# Designing a minibinder for an MxaD family protein

The target was an MxaD family protein from an Acidimicrobiaceae bacterium.

Target sequence: MGGCPVAPACAGDIVTEHVVKAGYSSAPPEVVWSVLGDYFQLHTWASAINHCSAMTAAPAGPDARRRVVVGSNVLLEEVVEWAPNEVMAYEILGLPKALRSVQNRWVLAAHGTGTSIELTASIEPGPRPPMKLAAKAAARLIGRTNSSLVNDLVASSEKESS

Starting binder sequence: DEDSEILNLIIQIILFFAGGVRVVIDENGRAYVGPGENLDEDVAQILQKIDEDNFTFDLDEEDMRALDEILDVDDDEMLEKLMRFLRRAERRNR

Folding the sequences together gives this model.
Amino acid sequence: MGGCPVAPACAGDIVTEHVVKAGYSSAPPEVVWSVLGDYFQLHTWASAINHCSAMTAAPAGPDARRRVVVGSNVLLEEVVEWAPNEVMAYEILGLPKALRSVQNRWVLAAHGTGTSIELTASIEPGPRPPMKLAAKAAARLIGRTNSSLVNDLVASSEKESS
Amino acid sequence: DEDSEILNLIIQIILFFAGGVRVVIDENGRAYVGPGENLDEDVAQILQKIDEDNFTFDLDEEDMRALDEILDVDDDEMLEKLMRFLRRAERRNR
Repeated sequence: MGGCPVAPACAGDIVTEHVVKAGYSSAPPEVVWSVLGDYFQLHTWASAINHCSAMTAAPAGPDARRRVVVGSNVLLEEVVEWAPNEVMAYEILGLPKALRSVQNRWVLAAHGTGTSIELTASIEPGPRPPMKLAAKAAARLIGRTNSSLVNDLVASSEKESS
Repeated sequence: DEDSEILNLIIQIILFFAGGVRVVIDENGRAYVGPGENLDEDVAQILQKIDEDNFTFDLDEEDMRALDEILDVDDDEMLEKLMRFLRRAERRNR
């Protein structure tokens, strides 16, 4: 009843939520990466993480997957971008259908003798109004967890360099 | 329906964030949700009815705006406002 090629208009109706958390480590990027890039050992430095185990063979890299327990939630995290000392991004799977996609993207950049750290969560809702509201709720929850992750990475990397 | 399920999921996210629930993971990794210590007993009974499929909310655009506003308040206020929302919604539904 309305078979029309309206793909551009439909694409313009999707609003991706973004949550950015930032920090600074006195450690150089390679030291920060020695913590962040140890992908299957997340639970050893991230206080919000109850458990983490490998779903793919070590060593971690492109397409690596890990099982992560955060509170009551079991999540699968699959690497979609892997640039040692610079960028690590993963898709977060196992979330409700209301969320079309969720991605965390870490960016490390040398700054002075240390490292500028940025973690961006991108939450793409489903198209219906309750799904958009679910993305807003998820963004608030993910932001709280991601703030903890950034703070813990700073603390852990600084200990490694001292 | 799906929209009601999604809206109930949003309510559970707010409860989790605001400390109105506690979560127990069983030996099989399956999660169960119970009332938190700060949740008023009448509200806990409302949530139990939803969990048992004895009660569903018919949530409209006004309810979505109310939930949207609750998501914007500080964590300290979030639980109290959600409890008021649930009491009002329960009174409207059978």

Every complex described here was modeled, and every binding outcome is a prediction from those models, not a measurement.

## Helices 1 and 3 near target Leu133

The first edit was Ile10 to Thr, in binder helix 1, where the isoleucine rested against target Leu133 and Ala134. It was expected to improve binding. Thr10 kept both contacts, while binder Asp68 eased away from target Lys136 without losing their salt bridge. Threonine is branched like isoleucine but smaller and more polar, and may have fitted more easily, though the contacts did not explain the gain. This variant became the parent, the design on which further edits were made.

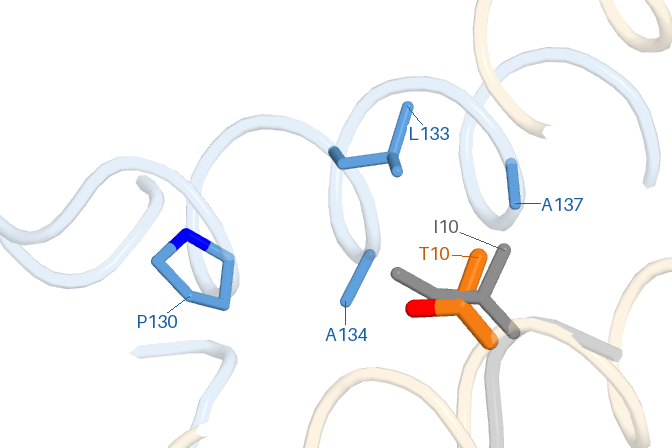
Ile10 to Thr beside target Pro130, Leu133, Ala134 and Ala137, with the old side chain gray, the new one orange and target residues blue. Only one of the repeated predictions is pictured each time, with dashes for its possible hydrogen bonds; the description keeps to bonds found in a majority of the models.

Leu71 to Lys changed a helix 3 residue that lay against target Leu133, Lys136 and Ala137 and hydrogen-bonded through its backbone to Arg140. My read was a probable large loss in affinity. The model could no longer place the binder reliably. A positive charge likely suited neither the hydrophobic patch nor the basic residues flanking it.

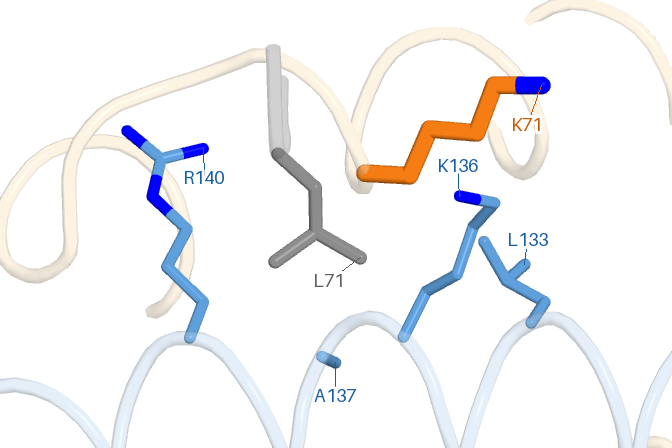
Leu71 to Lys, with target Leu133, Lys136, Ala137 and Arg140.

## Strand 1, helix 3 and the N-terminus

One variant combined Val23 to Gln, in strand 1, with Met64 to Ile, in helix 3. The valine had touched target Ser72, and the methionine target Pro129, Pro130 and Leu133. Affinity was estimated to be far below the parent's. The binder shifted, with Gln23 hydrogen-bonding to target Asn73, Val74 and Gly94 and Ile64 only grazing Leu133. Helix 1 traded contacts with target Pro96, Pro130 and Leu141 for Leu95, Ala98 and Leu99. The new hydrogen bonds apparently did not make up for the displacement, which could not be assigned to either edit alone.

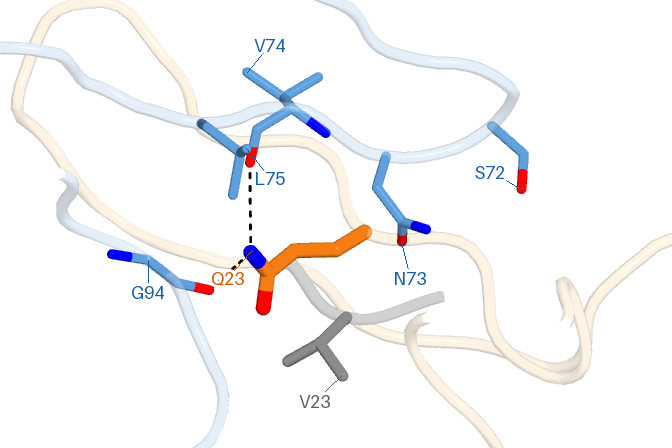
Val23 to Gln near target Ser72, Asn73, Val74, Leu75 and Gly94, with the old binder overlaid on the new pose.

Asp3 to Gln altered the start of helix 1, where the aspartate formed a salt bridge with target Arg128 and touched Pro130. With this edit introduced, predicted affinity fell sharply. Gln3 found no lasting partner, and farther along the helix Thr10 lost target Ala134 and Phe17 lost its packing against Arg140 and Arg144. The negative charge probably anchored this end and helped seat the whole helix.

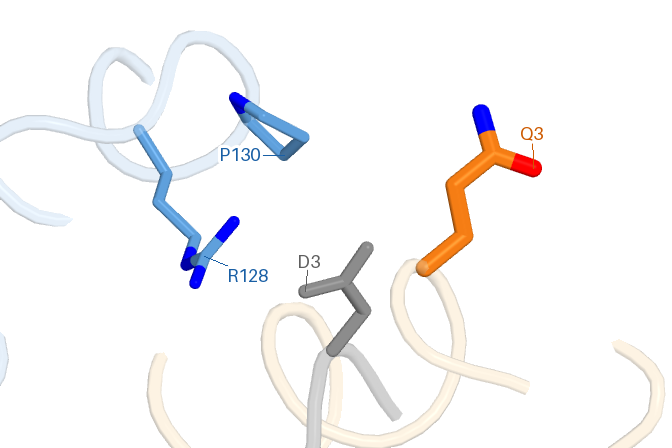
Asp3 to Gln, with target Arg128 and Pro130.

Leu71 to Arg returned to the helix 3 leucine that sat among target Leu133, Lys136 and Ala137. It was expected to weaken binding greatly. As with lysine, no dependable binding geometry emerged. Both substitutions pointed to a site that favored a hydrophobic side chain over a long, positive one.

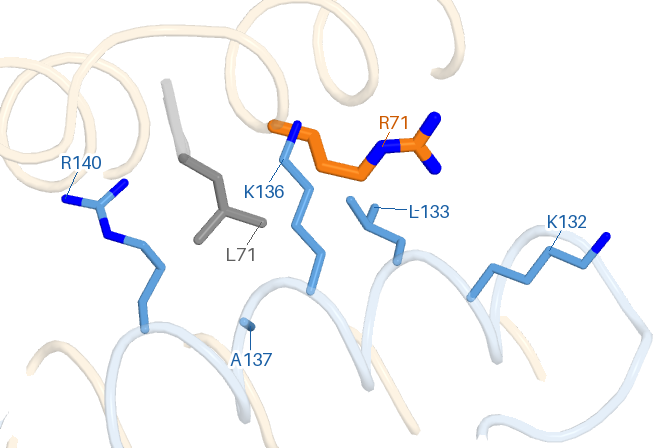
Leu71 to Arg, superposed on the earlier design's pose, with target Lys132, Leu133, Lys136, Ala137 and Arg140.

Ile25 to His came together with Met64 to Tyr. The isoleucine, in strand 1, had no consistent target contact, while the methionine met target Pro129, Pro130 and Leu133. I read the pair as a probable loss in affinity. His25 also stayed clear of the target, and Tyr64 kept Pro130 and Leu133 but not Pro129. A rigid ring may have fitted less well than flexible methionine, or the histidine may have disturbed the binder's own fold.

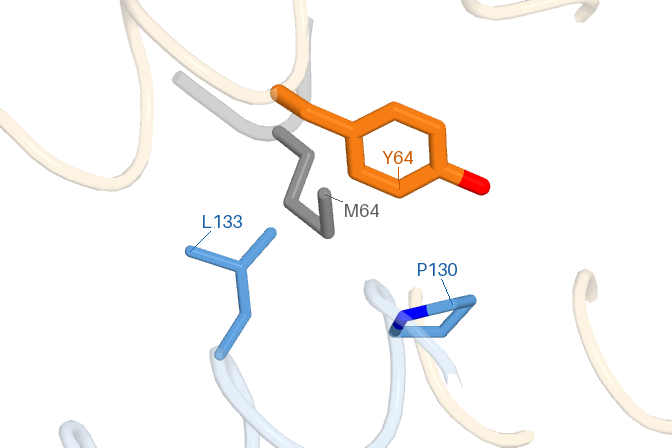
Met64 to Tyr beside target Pro130 and Leu133, with the old binder overlaid on the new pose.

## The two ends of helix 1

Ile6 to Leu was paired with Phe17 to Trp. The isoleucine had touched target Pro130 and Met131. The phenylalanine had lain against target Arg140, Leu141 and Arg144, with a backbone hydrogen bond to Arg144. Estimated affinity was much lower than the parent's. Leu6 kept both partners, but Trp17 retained only Leu141, and binder Leu7, Thr10 and Leu71 lost target Pro130, Ala134 and Leu133, respectively. The bulky indole may have pried the surfaces apart, although the edits were not separated.

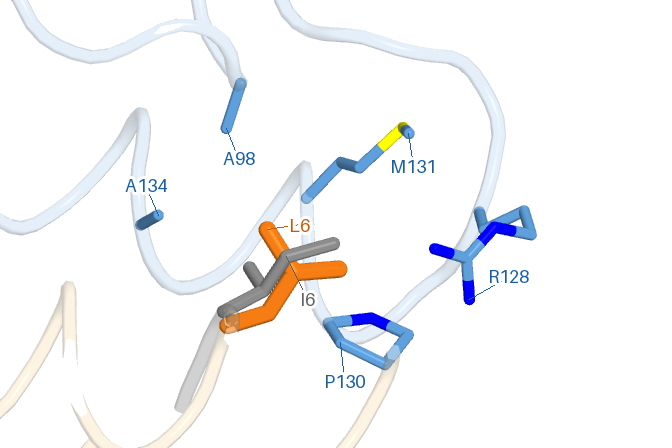
Ile6 to Leu, with target Ala98, Arg128, Pro130, Met131 and Ala134.

Phe17 to Ile, on its own, replaced the same ring beside target Arg140, Leu141 and Arg144. With isoleucine there, predicted affinity rose. Ile17 no longer leaned on Arg144 but kept the backbone hydrogen bond to it, along with the other packing. Binder Val73 regained a backbone hydrogen bond to target Arg140, and binder Met78 settled back against that arginine. A compact hydrophobic side chain probably let these neighbors close in. This variant became the parent.

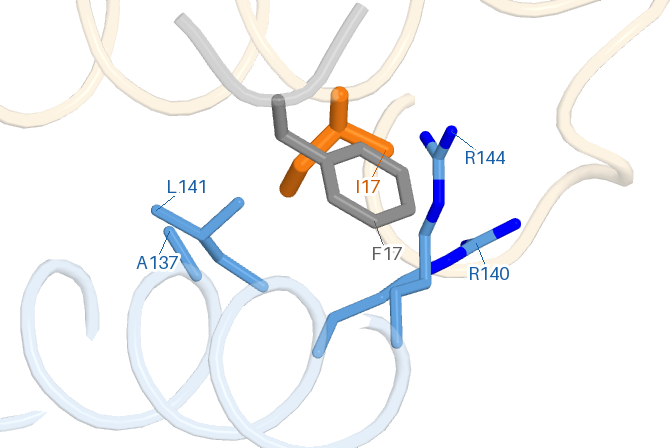
Phe17 to Ile, with target Ala137, Arg140, Leu141 and Arg144.

## The rim near target Pro130 and Arg140

Glu2 to Asp, in helix 1, was combined with Val73 to Leu, in the loop after helix 3. The glutamate had formed a salt bridge with target Arg128, and the valine's backbone had bonded to target Arg140. The pair was expected to leave binding about as it was. Asp2 switched to target Lys97, and Leu73 kept the backbone bond, which needs no particular side chain. One salt bridge seemed to substitute for another, and the parent was retained.

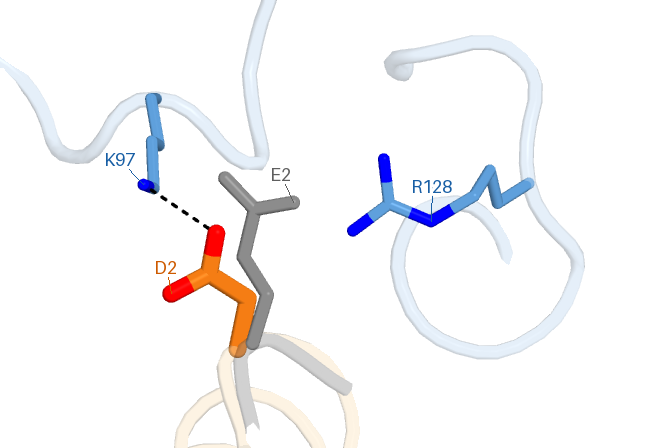
Glu2 to Asp, with target Lys97 and Arg128.

Met64 to Leu changed the helix 3 residue that, in this parent, touched target Pro130 and Leu133. My read was probably no real difference in affinity. Leu64 only brushed Pro129 and Leu133, so close packing here appeared dispensable. That left open whether the earlier losses with isoleucine and tyrosine came from their shapes or from the accompanying edits. Methionine stayed.

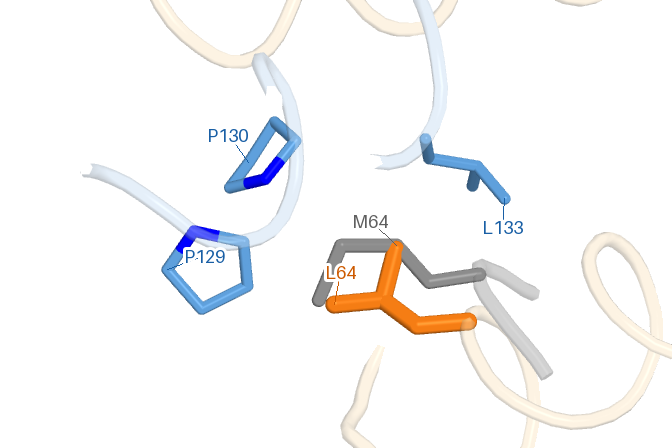
Met64 to Leu, with target Pro129, Pro130 and Leu133.

Leu7 to Glu and Leu67 to Ser replaced a helix 1 leucine touching target Pro130 and a helix 3 leucine touching target Leu133. The variant's affinity was estimated to be far lower than the parent's. Its position on the target became uncertain. Polar replacements likely stripped hydrophobic cover from this patch and may have loosened the binder's own helices, but their separate effects were unknown.

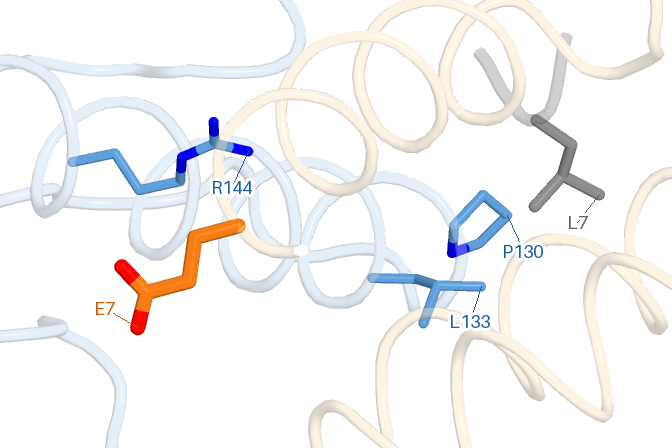
Leu7 to Glu, superposed on the earlier design's pose, with target Pro130, Leu133 and Arg144.

Asp75 to Val removed a helix 4 charge that had paired with target Arg140. With valine introduced, computed affinity held roughly steady. Val75 made only glancing contact with Arg140, and binder Met78 slipped off it. This salt bridge apparently contributed little, perhaps because water competes well for charges at an interface's edge. The edit was not carried forward.

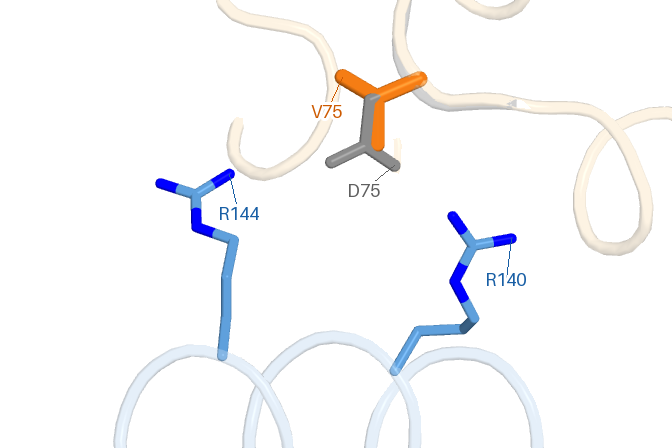
Asp75 to Val, with target Arg140 and Arg144.

## Helices 1 and 3 across the target's helix and loops

Leu9 to Trp enlarged a helix 1 residue that rested on target Pro96. It was expected to leave binding essentially unchanged. Trp9 kept Pro96 and also reached target Ala134. There seemed to be room for a large ring but no reward for it, and leucine stayed.

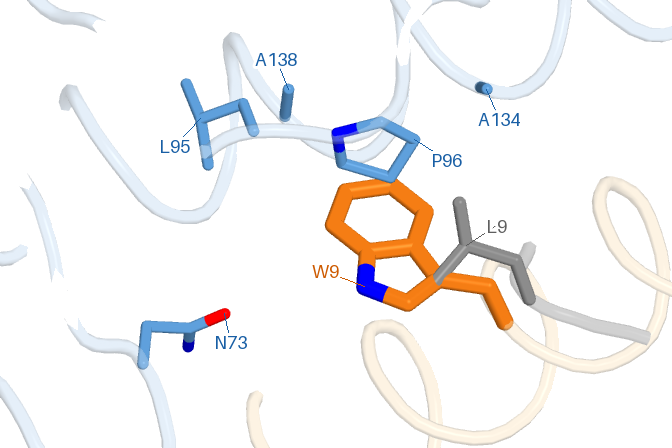
Leu9 to Trp, with target Asn73, Leu95, Pro96, Ala134 and Ala138.

Glu2 to His and Asp68 to Ile replaced two acidic residues. Glu2 had paired with target Arg128, while Asp68, in helix 3, had paired with target Lys136 and touched Leu133. I read this as a probable steep drop in affinity. The model gave no trustworthy arrangement of the complex. Giving up both salt bridges likely spoiled the charge match with this basic surface, though either edit could have dominated.

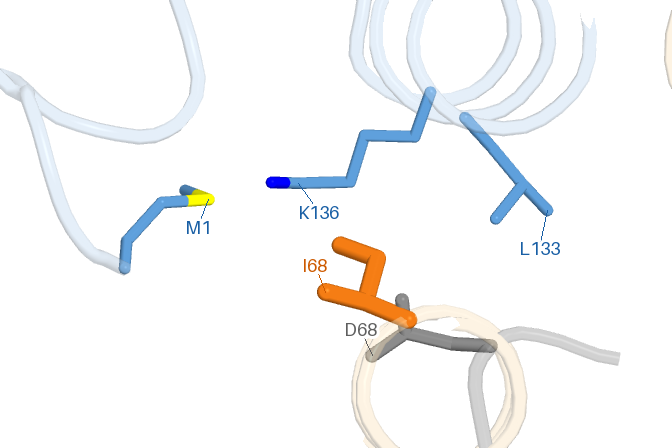
Asp68 to Ile, with target Met1, Leu133 and Lys136.

Leu7 to Phe and Leu67 to Lys revisited the leucines that met target Pro130 and Leu133. Affinity was estimated to lie far below the parent's. Again the binder could not be docked with confidence. Phenylalanine added bulk, and lysine put a charge beside a hydrophobic target residue. Both double edits suggested that at least one leucine mattered, without showing which.

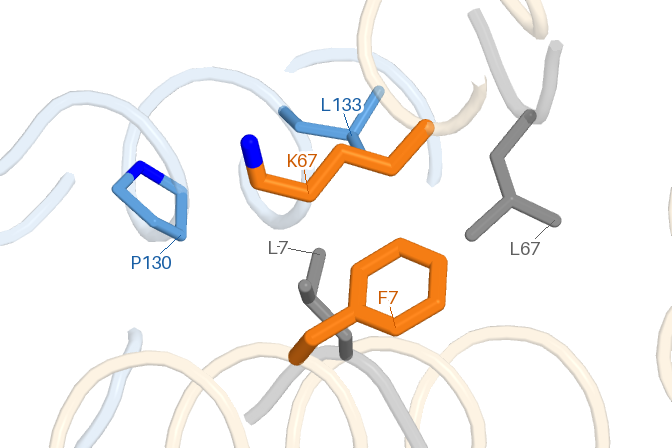
Leu7 to Phe and Leu67 to Lys, with target Pro130 and Leu133.

Glu2 to Asp was next paired with Phe16 to Gln, also in helix 1. The glutamate had bridged to target Arg128, and the phenylalanine had touched target Leu141. With both edits introduced, predicted affinity rose. Asp2 again paired with target Lys97, while Gln16 kept Leu141 and added a hydrogen bond to target Asn73. Binder Ile13 gained target Ala138 and binder Val33 gained Ser72, whereas Thr10 lost Ala134 and Leu67 lost Leu133. Glutamine plausibly suited this boundary between hydrophobic and polar surfaces. The earlier neutral variant containing Asp2 hinted that Gln16 drove the gain, but it was never tested alone. Both edits passed into the new parent.

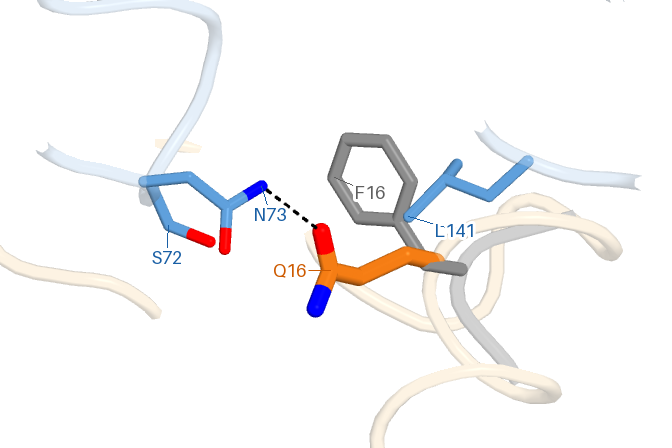
Phe16 to Gln, with target Ser72, Asn73 and Leu141.

Ile6 to Ala trimmed a helix 1 side chain that touched target Ala98, Pro130 and Met131. It was expected to make little difference to binding. Ala6 lost only Ala98. Meanwhile binder Asp2 reached target Met131, Leu9 reached Ala134, and Thr10 hydrogen-bonded to that alanine's backbone. These adjustments may have offset the missing bulk, and the parent was kept.

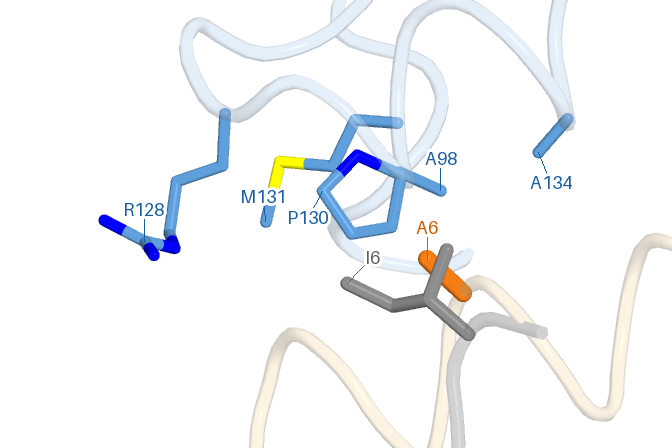
Ile6 to Ala, with target Ala98, Arg128, Pro130, Met131 and Ala134.

## The whole interface

The best design carried Glu2 to Asp, Ile10 to Thr, Phe16 to Gln and Phe17 to Ile. It was predicted to bind far better than the starting binder, with a confidently modeled interface.

Final binder sequence: DDDSEILNLTIQIILQIAGGVRVVIDENGRAYVGPGENLDEDVAQILQKIDEDNFTFDLDEEDMRALDEILDVDDDEMLEKLMRFLRRAERRNR

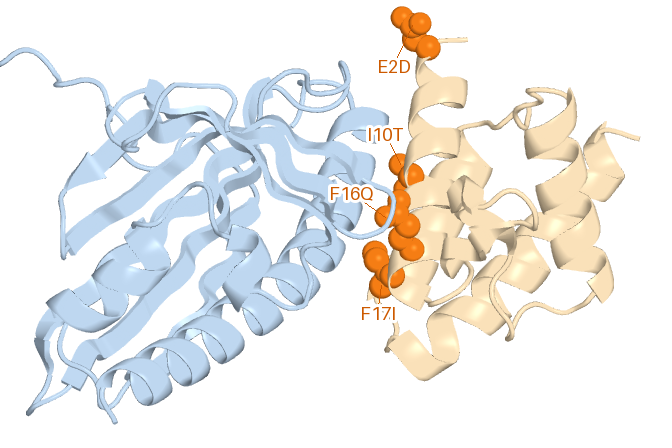
The final complex, with the target pale blue, the binder pale orange and side chains that differ from the start shown as orange spheres.

The predictions favored a binder that covered the target helix from Pro129 to Arg144 with modestly sized side chains: Thr10 and Leu71 at target Leu133, Ile13 at Ala137 and Leu141, and Ile17 at Arg140 and Leu141. Leucines at binder positions 7 and 67 were best retained, though they were only tested together. Gln16, reaching target Asn73, belonged to the favored design.

Around that core, the predictions favored acidic residues facing the target's basic ones. The clearest case was Asp3 at target Arg128, with evidence from a paired edit for an acid at position 2 or 68, or both. Binder positions 6, 9, 64, 73 and 75 each tolerated a substitution.

The models argued against a positive charge at position 71 and against neutralizing Asp3. Less directly, they cautioned against a bulky ring at position 17 and against new hydrogen bonds that came at the cost of the established pose.